# Redesigning a nanobody against a Streptomyces anti-sigma factor antagonist

The target is an anti-sigma factor antagonist from Streptomyces.

Target sequence: MSDLTFTVEASPSGQCVLDVTGDLDLHTAHRLQHTLDGLAFAGGLVIDLSGVTYCDSTGLTALVGAYRRTQAEHTGFALCGTSQELTRIFQIVGIDQIVAMYDTADQASQALRDAAGRAR

Starting nanobody, numbered sequentially along the chain: QVKLEESGGGSVQAGGSLRLSCAASGHTSNYLAAGWFRQVPGKEREGVARISRILGSTWYADSVRDRFTISQDNAKNTVYLQMNSLKLEDTAIYYCTLPQLGFGRRLNVATVWGQGTQVTVSS

A model of the two together, with the target as the first chain:
């Protein structure tokens, strides 16, 4: 049975950091969408994918949906912790062309904070 | 089941153009990319072009960049390959594909391939 779990943290500068662990697929992707509906991320959203062990096209679509939501809310968005295999898939889908990717959540949070400072 | 029907292949003189079409039927919403591969008999299949069906970004092999253009018509569920300035080395069987994208232990659907269409470039 597919399972997906989330840990939500706020960075010191106000980014919402969502740690996603498990299978991001047809059975679980709706839980990502639901979780985002309950979060405040005006300071930016970081999704940490270091715990993702399986991802299918429904999971990839949910990540594009998260991006589109942050664009509609005029907030920053970054990914971190992507495996080599997931990064290759992101390149095929084009996610790497629209979303910045970092090794760690701290790097992603700092990048979003820095970008917000320059825009103000 | 998803099926792919290729068309537009044929013979053309070097420097000419052809447009390949790949019409998909069935439920394709779970396929986030489409692509074209080619194969010369006795050689390994090589990627030619790829398009993201959800984001629209494209990729091209260096050997065809600036000569070939991949595009899509979502209303017709069809992917195209416009091939300009054709060379003798472009002679191959061209295959359309909808790759299954994902990783991990439980990929349950296979990549879909068309049956191929012959492109022959003559001097």
């Amino acid at each position: 049975m597919s399972d997906l779990t989330f840990t939500v943290e706020a960075s010191p500068s106000g980014q919402c950091v969502l740690d996603v662990t498990g299978d991001l697929d047809l059975h679980t992707a709706h839980r990502l969408q639901h979780t985002l509906d309950g979060l405040a991320f005006a300071g930016g959203l970081v999704i940490d994918l270091s715990g993702v062990t399986y991802c299918d096209s429904t999971g990839l679509t949910a990540l594009v949906g998260a991006y589109r939501r942050t664009q509609a809310e005029h907030t920053g968005f970054a990914l971190c912790g992507t495996s080599q295999e997931l990064t290759r898939i992101f390149q095929i889908v084009g996610i790497d062309q629209i979303v910045a990717m970092y090794d760690t959540a701290d790097q992603a949070s700092q990048a979003l904070r820095d970008a917000a400072g320059r825009a103000r | 089941q998803v099926k792919l029907e290729e068309s537009g292949g044929g013979s053309v003189q070097a420097g000419g153009s052809l447009r390949l079409s790949c019409a998909a039927s069935g439920h394709t919403s779970n396929y986030l990319a489409a692509g074209w591969f080619r194969q010369v008999p006795g050689k390994e299949r090589e990627g030619v072009a790829r398009i993201s069906r959800i984001l629209g970004s494209t990729w091209y092999a260096d050997s065809v960049r600036d000569r070939f253009t991949i595009s899509q018509d979502n209303a017709k569920n069809t992917v195209y390959l416009q091939m300009n300035s054709l060379k003798l080395e472009d002679t191959a069987i061209y295959y359309c594909t909808l790759p299954q994208l994902g990783f991990g232990r439980r990929l349950n659907v296979a990549t879909v391939w068309g049956q191929g269409t012959q492109v022959t470039v003559s001097s």

All structures and binding effects here are computed, not measured.

## Round 1: S52L and G102K

Problem: The binder's Ser52, in CDR2, hydrogen-bonds to the backbone of target Val93. Its Gly102, in CDR3, grazes target Cys55, Asp56 and Ile89. Do S52L and G102K make a stronger binder or a weaker one?

Solution: A weaker one, by prediction, so the starting design remains the running best. Leu52 still meets target Val93, but its side chain cannot hydrogen-bond. That may explain the drop, though Lys102 could contribute.

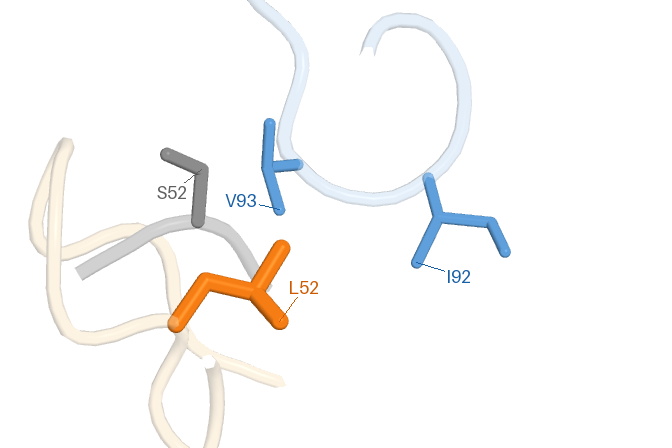
S52L beside target Ile92 and Val93, with the old side chain gray, the new one orange and target residues blue. In every panel, a dashed line is a polar contact in that particular model; a bond that most other predictions lack is treated as absent in the text.

## Round 2: L107F

Problem: Leu107 in CDR3 only brushes target Tyr54. Should L107F go forward into affinity maturation?

Solution: Yes; it is predicted to boost binding and joins the running best. Phe107 rests against target Asp56, while binder Arg106 loses a backbone hydrogen bond to target Tyr54. The larger ring probably covers more surface.

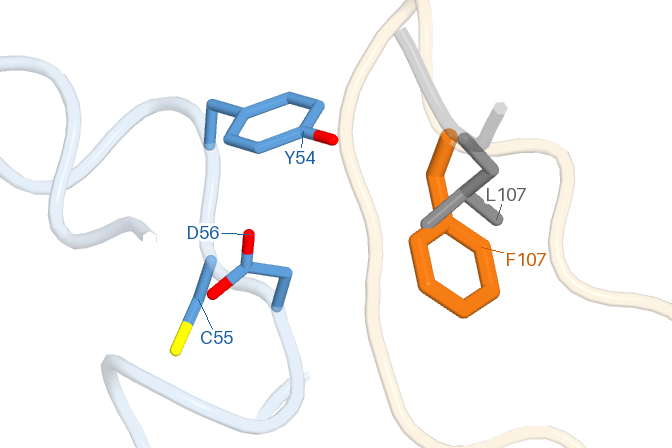
L107F beside target Tyr54, Cys55 and Asp56.

## Round 3: S52G and F103H

Problem: Binder Ser52 bonds to target Val93. Phe103, in CDR3, fills a target pocket lined by Val52, Thr53, Tyr54, Cys55, Glu85, Leu86 and Ile89. Do S52G and F103H make the association less stable?

Solution: Yes, the modelled association is far less stable, and both are dropped. The binder shifts, His103 finds no steady contact, and Gly52 hardly reaches the target. Giving up the serine's bond and the pocket together is probably costly.

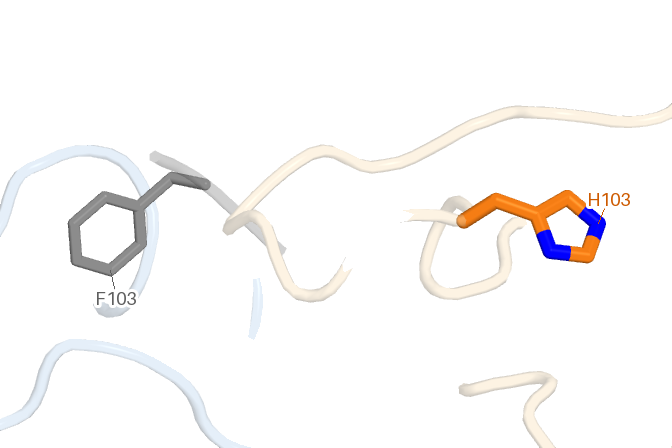
F103H, with the old binder laid onto the new pose.

## Round 4: T58S

Problem: Thr58 in CDR2 makes glancing contact with target Gln97. Does T58S hurt binding?

Solution: No, predicted binding is essentially unchanged, and the running best stands. Serine makes the same faint contact, suggesting that threonine's methyl group does little here.

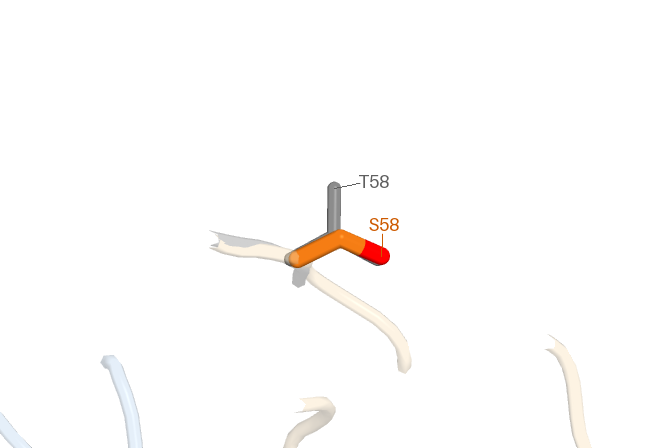
A close-up of T58S.

## Round 5: L32Y

Problem: Leu32 in CDR1 nestles against target Ser57, Leu60 and Val93. What does L32Y do to binding?

Solution: Predicted binding is greatly reduced, so leucine stays. The variant cannot be placed reliably on the target. Tyrosine may be too bulky and polar for this largely hydrophobic spot.

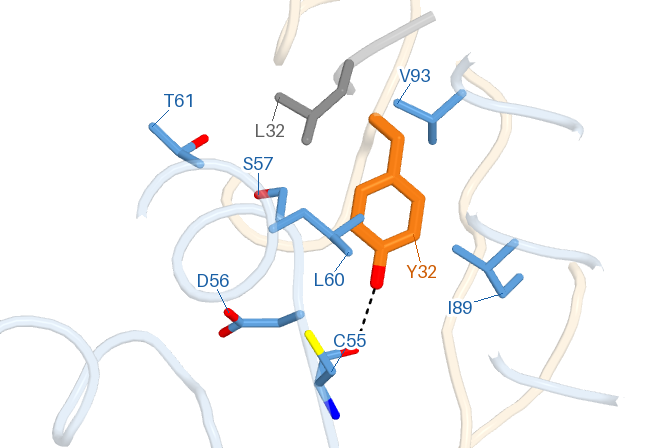
L32Y with target residues including Ser57, Leu60 and Val93.

## Round 6: A33Y and R105V

Problem: Ala33 in CDR1 sits against target Ile92, and Arg105 in CDR3 skims target Tyr54. Do A33Y and R105V raise binding?

Solution: They don't; computed binding falls sharply, and neither is kept. No dependable pose emerges. Tyrosine might crowd a space suited to alanine, but its effect cannot be separated from the arginine's removal.

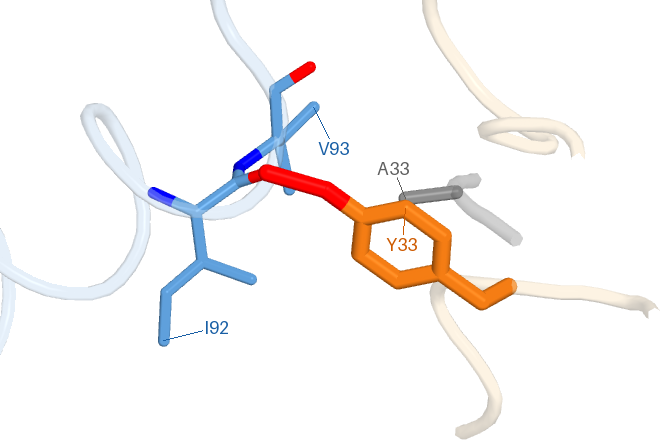
A33Y beside target Ile92 and Val93.

## Round 7: P99E and F103P

Problem: In CDR3, Pro99 leans on target Ile92, while Phe103 fills the pocket and bonds backbone to backbone with target Cys55. Is the variant with P99E and F103P stronger than the running best, or weaker?

Solution: Stronger, in the prediction, and both carry forward. Glu99 keeps the contact with target Ile92, while Pro103 has no steady partner. The pose shifts: binder Phe107 now occupies the pocket, and binder Leu32 trades target Ser57 and Leu60 for Ile89 and Ile92. This new seating may explain the gain, though neither replacement can be credited alone.

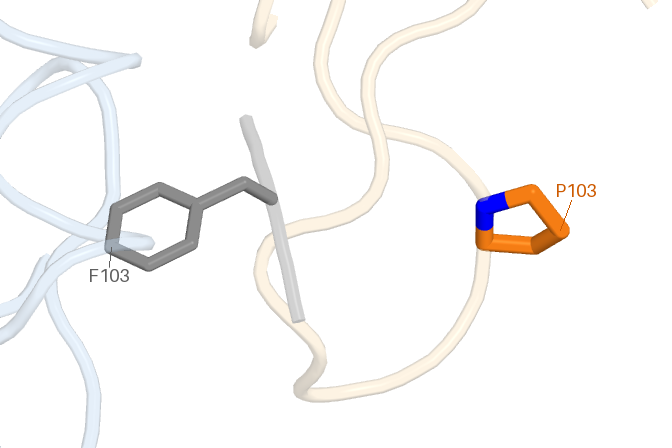
F103P, with the old binder laid onto the new pose.

## Round 8: Y31I and F107L

Problem: Tyr31 in CDR1 has no lasting target contact, while binder Phe107 sits in the pocket. Should Y31I and F107L go forward?

Solution: Yes; together they are expected to boost binding, and they enter the running best. Ile31 also lacks a steady partner. Leu107 retains target Tyr54, Cys55, Glu85 and Ile89 but gives up Thr53 and Leu86. These contacts do not explain the improvement.

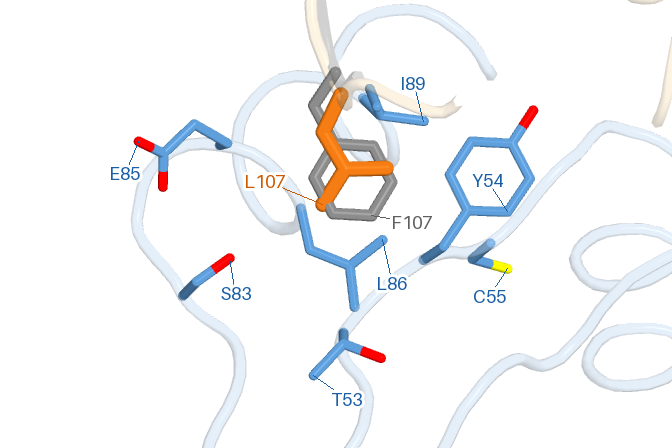
F107L among target residues including Tyr54, Cys55, Glu85 and Ile89.

## Round 9: L101N

Problem: Leu101 in CDR3 lies against target Asp56 and Ile89. Does L101N destabilize the association?

Solution: Yes, the modelled association becomes less stable, so leucine stays. Asn101 gains a hydrogen bond to the backbone of target Cys55 but loses touch with Ile89. The bond apparently cannot repay the lost hydrophobic packing.

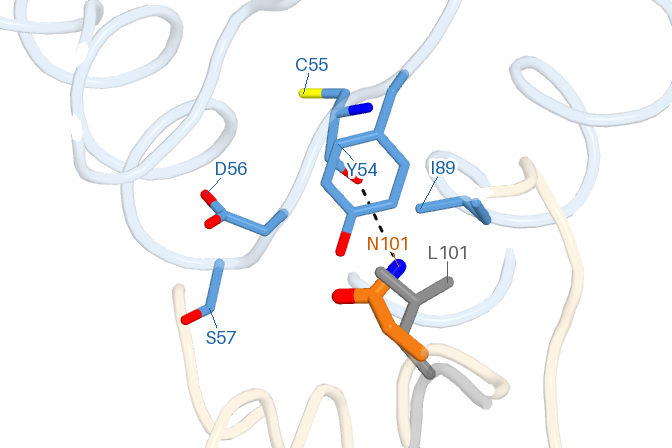
L101N near target Cys55, Asp56 and Ile89.

## Round 10: I31F and P103F

Problem: Neither Ile31 in CDR1 nor Pro103 in CDR3 consistently touches the target. Do I31F and P103F hurt binding?

Solution: Yes, predicted binding suffers badly, and both are discarded. Phe103 returns to the pocket and bonds to target Cys55, which binder Leu107 no longer touches. The two binder residues may compete for one site, although Phe31 could also be responsible.

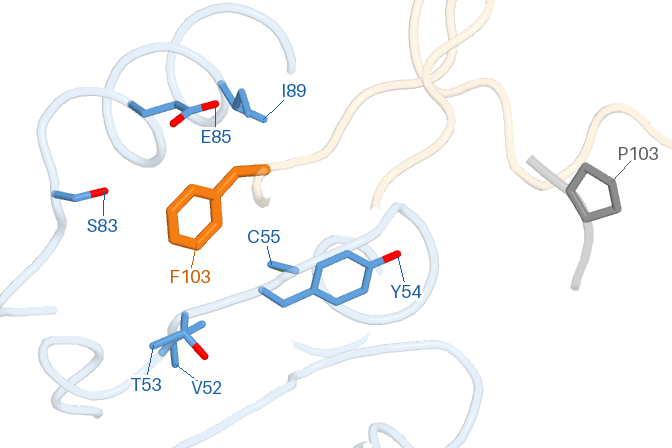
P103F near target Tyr54, Cys55 and Glu85, with the old binder laid onto the new pose.

## Round 11: N30D

Problem: Asn30 in CDR1 hydrogen-bonds to the backbone and side chain of target Ser57. What does N30D mean for binding?

Solution: Computed binding is about the same, and asparagine stays. Asp30 preserves those bonds and presses against the serine, but brings its negative charge near target Asp56. Packing and repulsion may cancel.

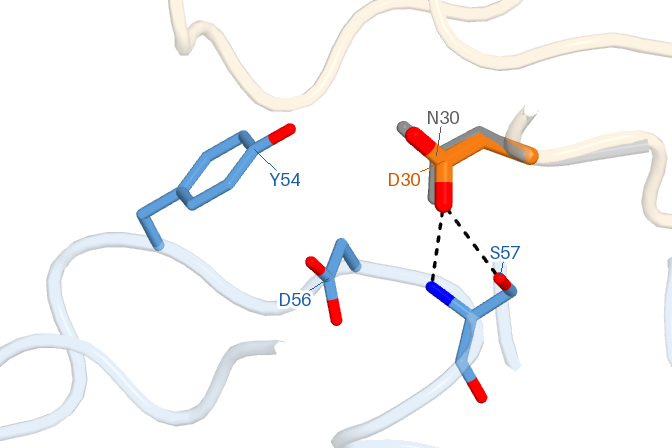
N30D beside target Tyr54, Asp56 and Ser57.

## Round 12: L32D

Problem: Binder Leu32 now rests on target Ile89, Ile92 and Val93. Does L32D raise binding?

Solution: It doesn't; predicted binding drops steeply, and the replacement is rejected. No trustworthy pose is found. Burying a charge against these hydrophobic side chains would probably strip away its water with nothing in return.

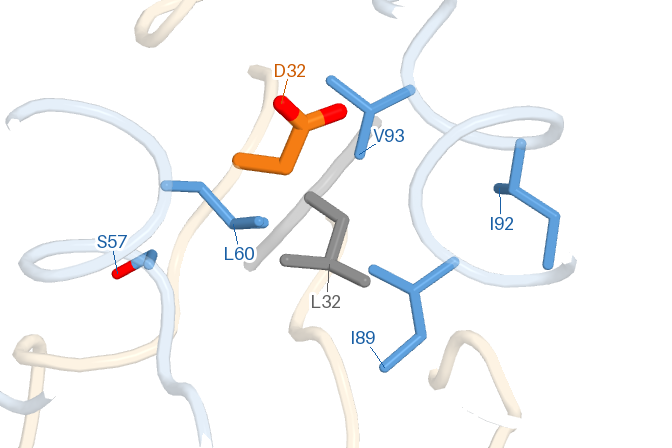
L32D with target residues including Ile89, Ile92 and Val93.

## Round 13: L32V and I54N

Problem: Binder Leu32 covers that same patch, and Ile54 in CDR2 touches target Ser57, Leu60 and Val93. Do L32V and I54N give a stronger binder or a weaker one?

Solution: A far weaker one, as modelled, so the running best stands. Val32 reaches only target Val93. Asn54 hydrogen-bonds to target Ser57 and Thr61 but leaves Leu60. Lost hydrophobic contact at either position, or both, likely outweighs the new bonds.

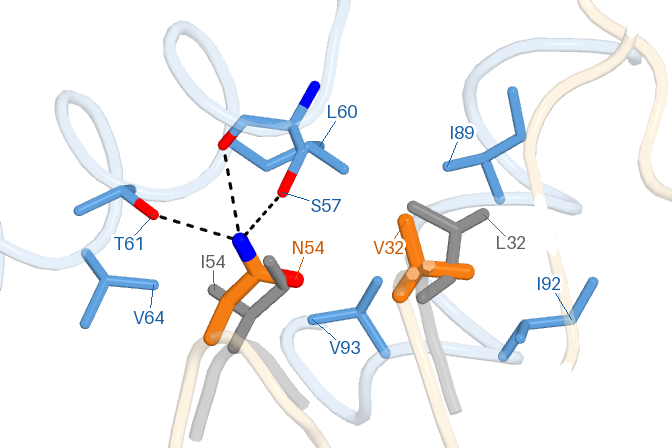
I54N and L32V with target residues including Ser57, Leu60, Thr61 and Val93.

## Round 14: R106T

Problem: Arg106 in CDR3 only grazes target Tyr54. Should R106T go forward?

Solution: It is optional; predicted binding seems unaffected, and the running best keeps arginine. Thr106 makes equally light contact, so this side chain probably contributes little.

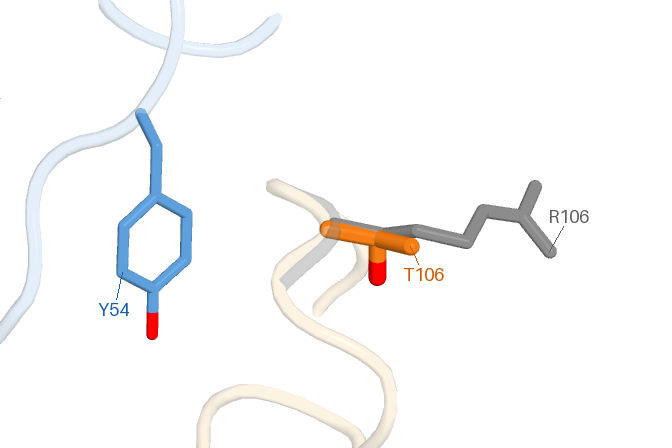
R106T beside target Tyr54.

## Round 15: I54L

Problem: Binder Ile54 contacts target Ser57, Leu60 and Val93. Does I54L make the association less stable?

Solution: No, computed stability is about the same, and isoleucine stays. Leu54 touches target Leu60, Thr61, Val64 and Val93. Either branched hydrophobic residue seems to suit this helical surface.

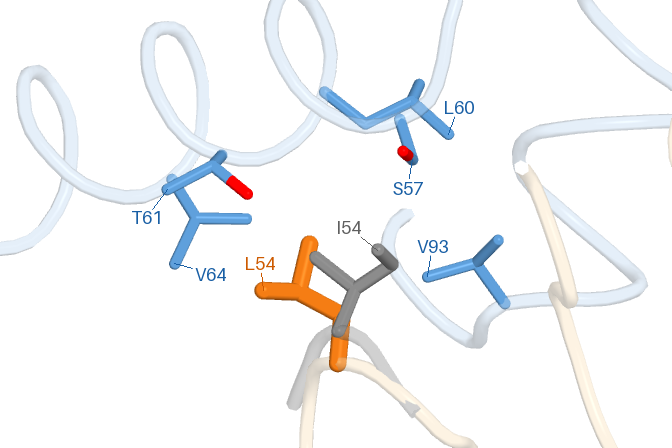
I54L among target Ser57, Leu60, Thr61, Val64 and Val93.

## Round 16: R105W

Problem: Arg105 in CDR3 now forms salt bridges with target Asp23 and Asp25, hydrogen-bonds to target Ser2 and lies against target Tyr54. Does R105W hurt binding?

Solution: Yes, it hurts predicted binding, so arginine stays. Trp105 merely brushes target Thr53 and Tyr54. The likely cost is the salt bridges, which a neutral ring cannot form.

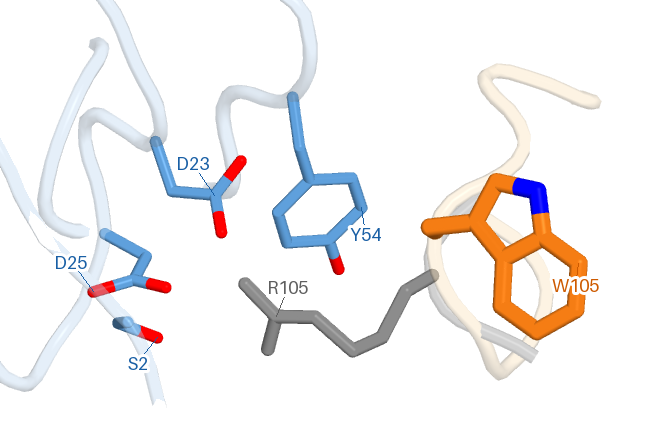
R105W near target Ser2, Asp23, Asp25 and Tyr54.

## What this target wants

The overall best comes from round 8 and is predicted to bind far better than the start, with a confidently modelled interface. It carries Y31I, P99E and F103P, with position 107 back at leucine.

Final sequence: QVKLEESGGGSVQAGGSLRLSCAASGHTSNILAAGWFRQVPGKEREGVARISRILGSTWYADSVRDRFTISQDNAKNTVYLQMNSLKLEDTAIYYCTLEQLGPGRRLNVATVWGQGTQVTVSS

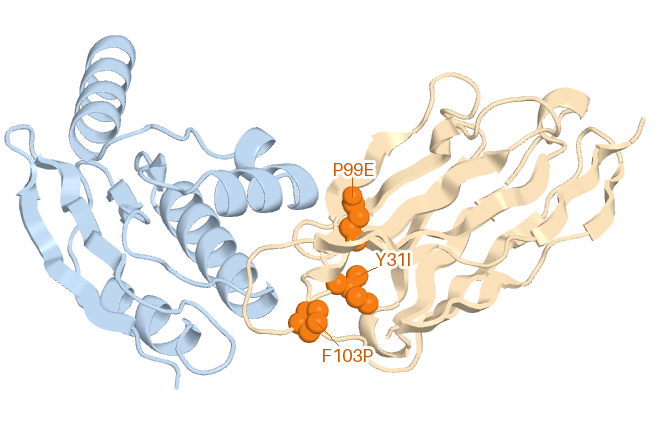
The final complex, with the target pale blue, the binder pale orange and side chains that differ from the start as orange spheres.

The predictions favor medium-sized hydrophobic side chains against the target's helices, especially around its Ile89, Ile92 and Val93. Binder Leu32, Leu55, Leu101, Val109 and isoleucine or leucine at 54 supply them. Binder Leu107 occupies the pocket by target Tyr54 and Cys55, in an arrangement favored with binder Glu99 and Pro103.

Around that core, the predictions favor specific polar partners: asparagine or aspartate at binder position 30 for target Ser57, serine at 52 for the backbone of target Val93, and arginine at 105 for target Asp23 and Asp25. Binder positions 58 and 106 tolerate the replacements tried.

They disfavor tyrosine or aspartate at binder position 32, trading hydrophobic packing for hydrogen bonds, and removing the charge at 105. Restoring phenylalanine at 103 once residue 107 holds the pocket also looks risky, though that evidence comes from a paired replacement.